The target is Phage-Barnase-EndoU-ColicinE5/D-RelE like nuclease 2 domain-containing protein.

Target sequence: METILSKNNIPIRLTYKQWAHIVEAHNYMAGCLDLITETLSSPDYIVNGWSDEQIAIKHYPKTVITEKHVIVIFKENIKGNDGFIITAFMTSKVNKILKRGIIWKKMS

Starting minibinder sequence: MTFEEMLKEAMKESATEEALKTLFKELRRAIKNPKSEEAERDALFILYELLPEIDKKGYDFEEYKKEFKEEEANQ

The predicted pose of the binder on its target:
Amino acid sequence: METILSKNNIPIRLTYKQWAHIVEAHNYMAGCLDLITETLSSPDYIVNGWSDEQIAIKHYPKTVITEKHVIVIFKENIKGNDGFIITAFMTSKVNKILKRGIIWKKMS
Amino acid sequence: MTFEEMLKEAMKESATEEALKTLFKELRRAIKNPKSEEAERDALFILYELLPEIDKKGYDFEEYKKEFKEEEANQ
């Protein structure tokens, strides 16, 4: 089990079971644990989830082959000082996600 | 049947909209009143895998979203 601090300094758990689920659904994520870590701790946006979960988004302007955004879906319990990762993936199409409602945006 | 098995059936090209609606109702129940953190996390994972498939198949995404909201209002 990995524990990653969110941008709010909340420890967010990534279980081995959940990591396996992410890789099974999104094979390209198998080498990208560091990108998940970076996106969760230092996102460009936090967006509303479907329920009370949050969506962290970070833009990576150049990978080896293509420009991508890393998306991390997670739940944060600030009062309980804990949380968990639900899933993660990459997309080039972030606008539909942003329309869910931006909670926080990194200043640039 | 696990949510993972239900998702695999729902992802098939032969899957019906009724099968997708059934899965969605079970996910909504598990997310709203989770028996455990693991159950909540598993249900949310499946939800986020299911949403693109609903959109890809051309089903009414707003109907699915409305059903989620209506269940909340009635509780």
């Amino acid at each position: 089990m990995e524990t990653i601090l969110s941008k709010n300094n909340i420890p967010i758990r990534l279980t081995y079971k959940q990591w396996a689920h992410i890789v099974e659904a999104h094979n390209y994520m198998a080498g990208c644990l560091d990108l998940i870590t970076e996106t969760l701790s230092s996102p460009d946006y936090i967006v509303n989830g479907w329920s009370d979960e949050q969506i962290a988004i970070k833009h990576y302007p150049k990978t080896v082959i293509t420009e991508k955004h890393v998306i991390v879906i997670f739940k944060e319990n600030i009062k309980g000082n804990d949380g968990f990762i639900i899933t993660a993936f990459m997309t080039s199409k972030v606008n539909k996600i942003l329309k869910r409602g931006i909670i926080w945006k990194k200043m640039s | 049947m696990t949510f993972e098995e239900m998702l695999k059936e729902a992802m098939k090209e032969s899957a019906t909209e009724e099968a997708l609606k059934t899965l969605f109702k079970e996910l909504r129940r598990a997310i709203k009143n989770p028996k455990s953190e693991e159950a909540e996390r598993d249900a949310l994972f499946i939800l986020y895998e299911l949403l693109p498939e609903i959109d890809k198949k051309g089903y009414d995404f707003e109907e699915y979203k409305k059903e989620f909201k209506e269940e909340e209002a009635n509780q």

All structures and binding effects described here come from computed predictions, not from measurements.

Problem: Is predicted binding to the target preserved, improved, or reduced following Tyr48Leu in the binder's third helix?

Solution: Reduced, so the starting sequence remains the working design. Tyr48 hydrogen-bonds to the target's Glu53 and to the backbone of its Trp50. Leucine still packs against target Trp50, Ile73, Ile86 and Thr87 but makes neither bond, which suggests that nonpolar contact alone is not enough here.

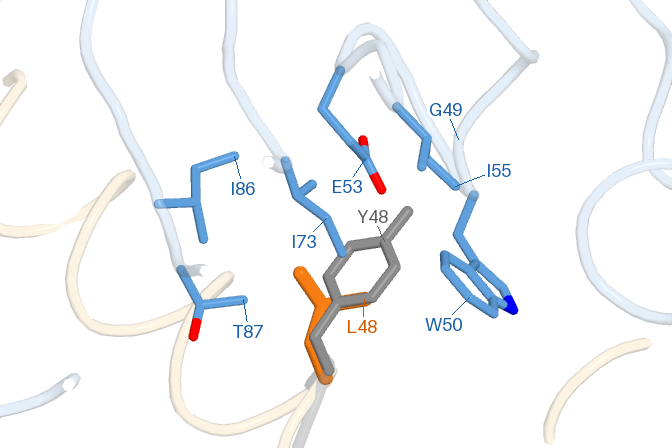
Tyr48Leu, with the old side chain in gray, the new one in orange, and target residues including Trp50, Glu53 and Ile73 in blue. Only one of the repeated predictions is pictured each time, with dashes for its possible hydrogen bonds; only those that persist from model to model count as bonds in the text.

Problem: Is Glu40Trp, in the third helix, likely to make the binder stickier toward the target?

Solution: No, it is predicted to be less sticky. Tryptophan keeps the packing against target Lys75 and Phe84 but gives up the salt bridge to Lys75. Nearby, the binder also loses a salt bridge to target Arg13 and a hydrogen bond to target Gln18. Bulk seems a poor exchange for these polar pairings.

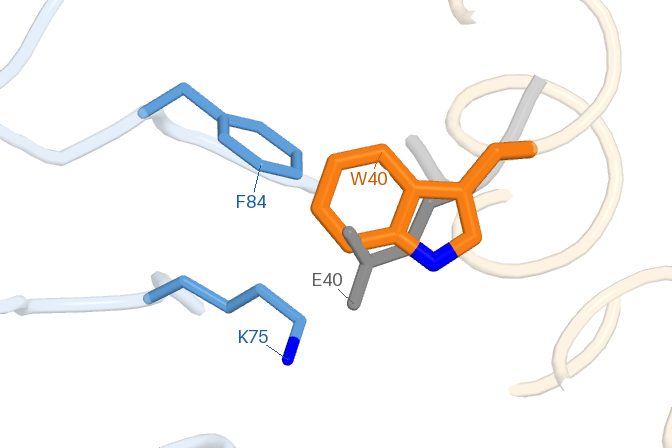
Glu40Trp beside target Lys75 and Phe84.

Problem: Does Phe24Met, in the second helix, strengthen the binder's modelled hold on the target?

Solution: No, predicted binding stays roughly where it was. Both side chains rest against target Trp50, so a flexible nonpolar chain can apparently stand in for the ring. The working design keeps Phe24.

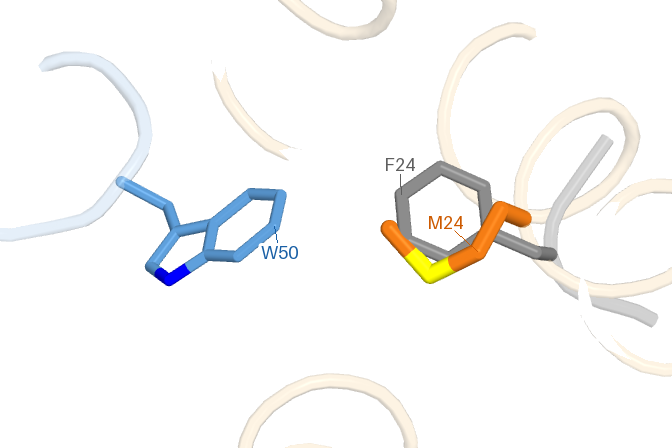
Phe24Met beside target Trp50.

Problem: Is computed binding preserved, improved, or reduced following Phe45Tyr in the third helix?

Solution: Preserved, and the substitution is not adopted. The ring still lies against target His21 and Thr87, gaining a hydrogen bond to the His21 backbone while losing contact with target Ile86. Binder Glu49 also gains a bond to target Thr87, yet the extra bonds bring no clear benefit.

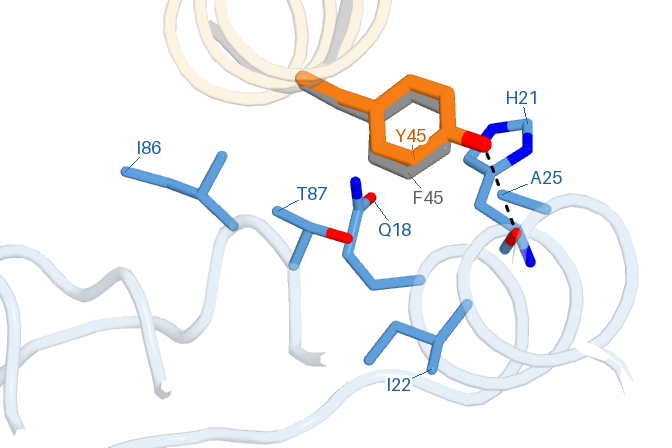
Phe45Tyr with target His21, Ile86 and Thr87.

Problem: Is Glu37Tyr, early in the third helix, likely to make the binder stickier?

Solution: No, predicted binding is about the same, and Glu37 stays. Tyrosine replaces the salt bridge to target Arg13 with packing against that residue, and still touches target Phe84. The new packing may offset the lost charge pairing.

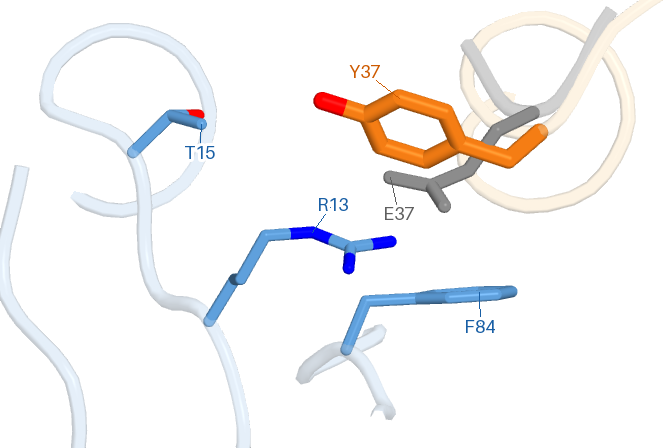
Glu37Tyr with target Arg13, Thr15 and Phe84.

Problem: Does Phe45Tyr + Phe61Ala, spanning the third and fourth helices, strengthen the predicted hold?

Solution: No, it stays roughly level, and neither substitution is kept. Binder Tyr45 packs against target His21 and Thr87, while Ala61 only grazes the target Trp50 that Phe61 leans on. Since Phe45Tyr alone is also neutral, the large ring at position 61 appears dispensable.

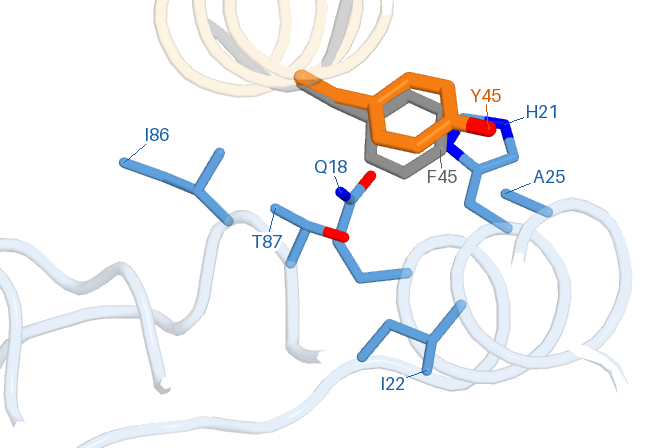
The Phe45Tyr substitution of this pair, with target His21, Ile86 and Thr87.

Problem: Is modelled binding preserved, improved, or reduced following Pro34Ala in a binder loop?

Solution: Preserved. Neither residue makes lasting contact with the target, and the small contact changes along the binder's third helix have no evident net effect. Pro34 stays.

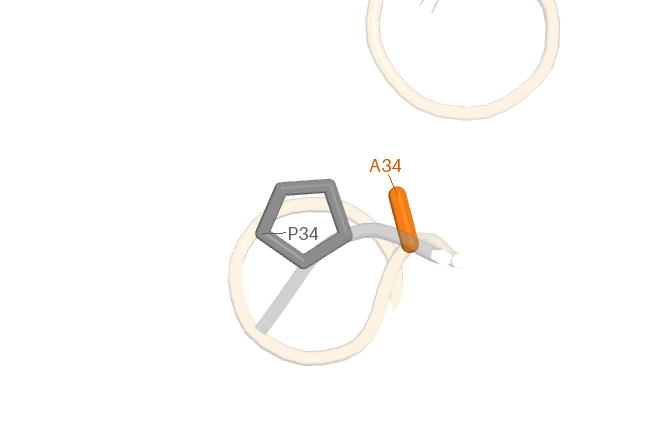
Pro34Ala, with no target residue near enough to draw.

Problem: Is Arg28Met, in the second helix, likely to make the binder stickier?

Solution: Yes, it is predicted to be stickier, and this variant becomes the working design. Arg28 has no settled partner on the target, whereas methionine packs against target Trp50. A long, uncharged side chain plausibly suits the broad indole ring of this loop residue, helping to shield it from water.

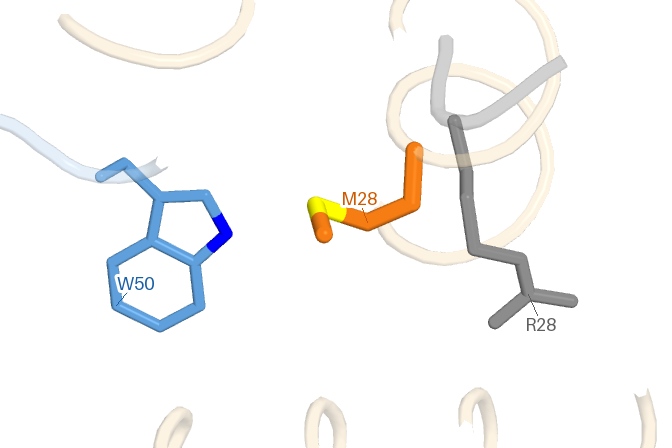
Arg28Met beside target Trp50.

Problem: Does Leu51Val + Phe61Asp, in the third and fourth helices, strengthen the computed hold?

Solution: Yes, predicted binding strengthens, and both substitutions join Met28 in the working design. The two smaller residues still touch target Trp50, and Asp61 adds a salt bridge to target Lys96. Binder Tyr48 gains packing against target Trp50 and Ile55, perhaps because less bulk lets the surfaces settle together. Neither substitution can be given the credit alone.

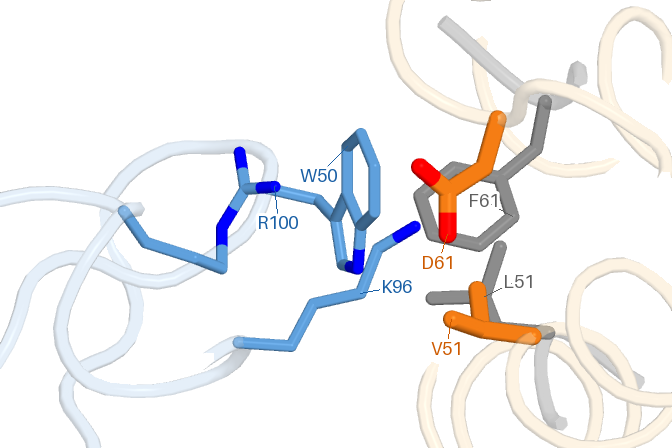
Leu51Val + Phe61Asp with target Trp50, Lys96 and Arg100.

Problem: Is predicted binding preserved, improved, or reduced following Ile31Val in the second helix?

Solution: Preserved. Either side chain merely brushes target Ser51, so trimming a carbon probably changes little at the interface. The working design retains Ile31.

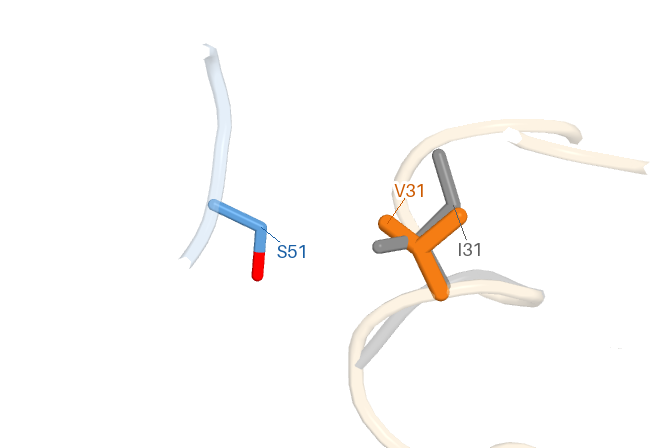
Ile31Val beside target Ser51.

Problem: Is Phe24Asn + Glu49Tyr, in the second and third helices, likely to make the binder stickier?

Solution: No, it is predicted to be far less sticky and is set aside. In the working design, Phe24 packs against target Trp50 and Glu49 hydrogen-bonds to target His26. The variant cannot be placed reliably on the target, so its contacts are unknown. Lost nonpolar surface at 24, added bulk at 49, or both could be responsible.

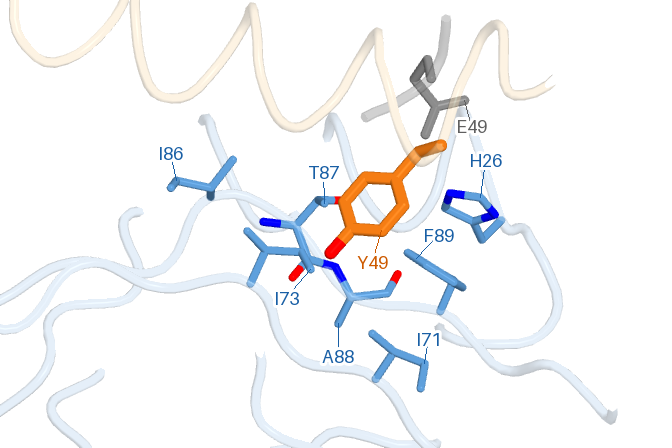
Glu49Tyr, with the variant laid onto the earlier design's pose, near target His26, Ile73 and Thr87.

Problem: Does Phe45Asp, in the third helix, strengthen the modelled hold?

Solution: No, it stays about where it was, and Phe45 remains. Aspartate trades the ring's packing against target His21, Ile86 and Thr87 for hydrogen bonds to target Gln18 and His21. Although the binder's bonds to target His26 and the Trp50 backbone disappear, this site seems to accept either polar or aromatic contact.

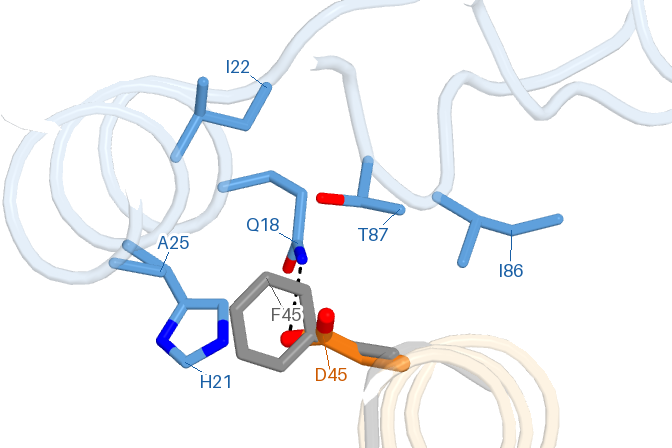
Phe45Asp with target Gln18, His21, Ile86 and Thr87.

Problem: Is computed binding preserved, improved, or reduced following Asp42Leu in the third helix?

Solution: Greatly reduced, so Asp42 stays. Its salt bridge to target Lys17 disappears, and leucine finds no stable partner. The binder shifts, separating its Met28 from target Trp50 and its Phe45 from target Ile86. The aspartate may help set the orientation on which distant contacts depend.

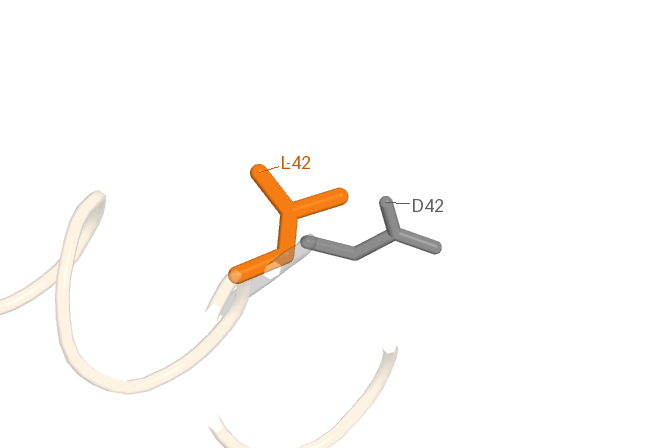
Asp42Leu, with the old binder laid onto the new pose and no target residue near enough to draw.

Problem: Is Tyr48Met likely to make the working design stickier?

Solution: No, it is predicted to be far less sticky. Methionine touches target Trp50, Ile73 and Thr87 but loses the hydrogen bonds to target Glu53 and the Trp50 backbone. Binder Asp61 also swaps target Lys96 for Arg100, and binder Glu49 lets go of target His26. As with leucine, the missing polar group is a likely cause, and Tyr48 stays.

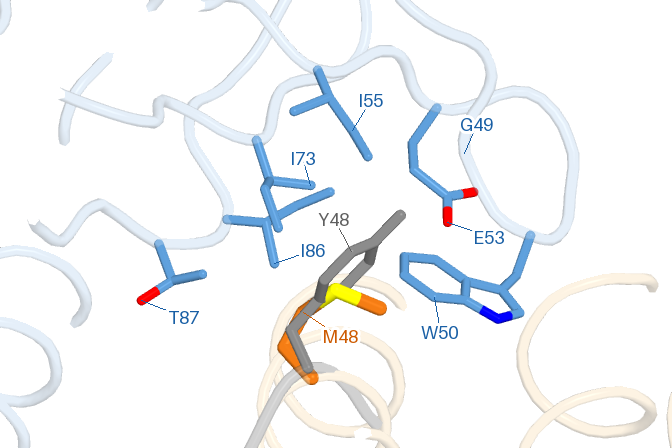
Tyr48Met with target Trp50, Glu53, Ile73 and Thr87.

Problem: Does Tyr48Ile strengthen the binder's predicted hold?

Solution: No, modelled binding gets weaker, though less severely than with methionine. Isoleucine reaches the same target residues as methionine and likewise forfeits tyrosine's hydrogen bonds. Reshaping a nonpolar side chain apparently cannot replace them, and the variant is dropped.

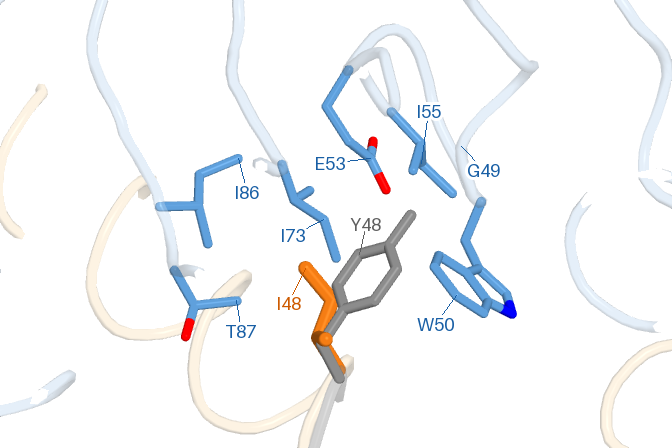
Tyr48Ile with target Trp50, Glu53, Ile73 and Thr87.

Problem: Is predicted binding preserved, improved, or reduced following Tyr48His?

Solution: Preserved, though the working design keeps tyrosine. Histidine loses the contacts with target Trp50 but still hydrogen-bonds to target Glu53 and packs against it, Ile55 and Ile73. Set beside leucine, methionine and isoleucine, this suggests that a ring able to bond to Glu53 matters more than the backbone bond.

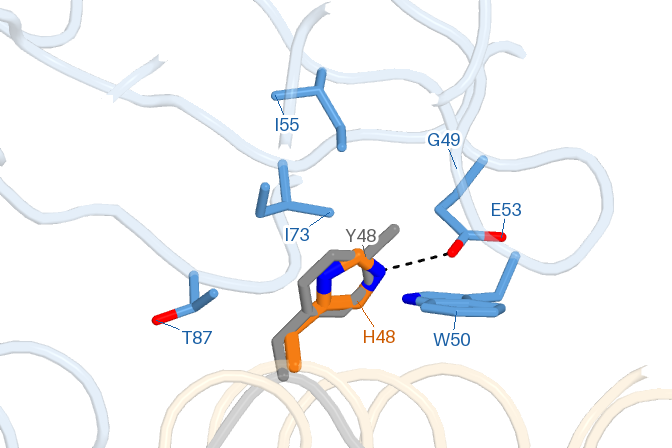
Tyr48His with target Trp50, Glu53, Ile55 and Ile73.

Problem: Is Asp61Ala, in the fourth helix, likely to make the binder stickier?

Solution: Yes, it is predicted to be stickier, and Ala61 enters the working design. Alanine keeps the contact with target Trp50 while giving up the salt bridge to target Lys96. Holding a charge against the indole, partly away from water, may cost more than that bridge repays. Alanine brings no gain in the earlier pair with Phe45Tyr, but there it replaces phenylalanine, with Leu51 still present.

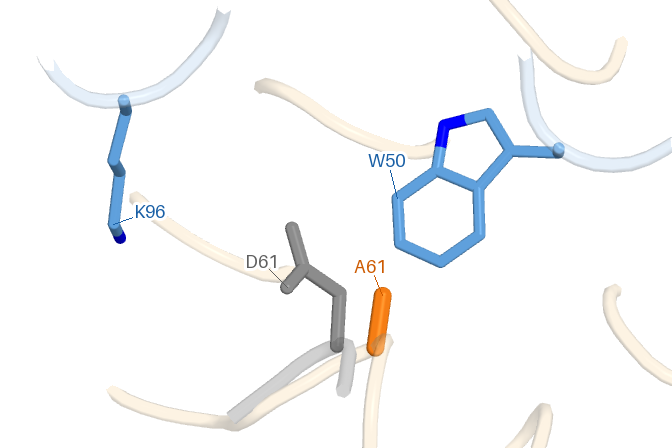
Asp61Ala with target Trp50 and Lys96.

Problem: Does Phe45Tyr + Glu49Ala, both in the third helix, strengthen the computed hold?

Solution: No, it stays roughly unchanged, and neither is adopted. Tyr45 keeps target His21 and Thr87 as neighbors but not Ile86, while Ala49 loses the hydrogen bond to target His26. That bond appears dispensable, at least alongside Tyr45.

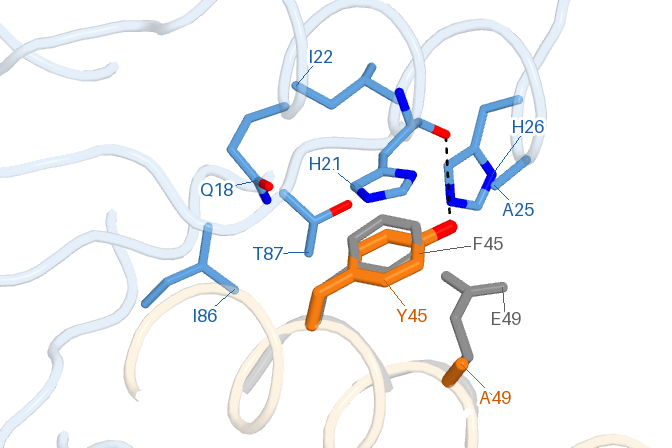
Phe45Tyr + Glu49Ala with target His21, His26, Ile86 and Thr87.

The best design in the series carries Arg28Met + Leu51Val + Phe61Ala. It is predicted to bind far better than the start, with a confidently modelled interface.

Final sequence: MTFEEMLKEAMKESATEEALKTLFKELMRAIKNPKSEEAERDALFILYELVPEIDKKGYDAEEYKKEFKEEEANQ

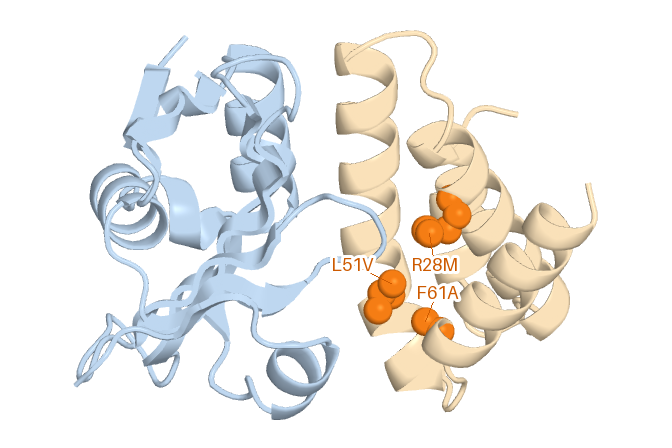
The whole final complex, with the target pale blue, the binder pale orange, and side chains that differ from the start as orange spheres.

What, then, does this target want from a binder? The predictions favor an interface carried by the third helix. Position 48 calls for a hydrogen-bonding ring, tyrosine or histidine, directed at target Glu53. Glutamate is favored at 40, opposite target Lys75, and aspartate at 42, although its bridge to target Lys17 is not among the final design's steady contacts. Binder Arg41 and Leu44 lie against target Ile86, and binder Asp55 pairs with target Lys96, but no variant tests them.

Around target Trp50, the predictions favor a nonpolar cradle of binder Phe24, Met28, Leu47, Val51 and Ala61, with methionine also acceptable at 24 and alanine preferred to aspartate at 61. Binder positions 31, 34, 37 and 45 tolerate the substitutions tried without gaining from them. The changes to avoid are leucine, isoleucine or methionine at 48, tryptophan at 40, leucine at 42, and the combination Phe24Asn + Glu49Tyr.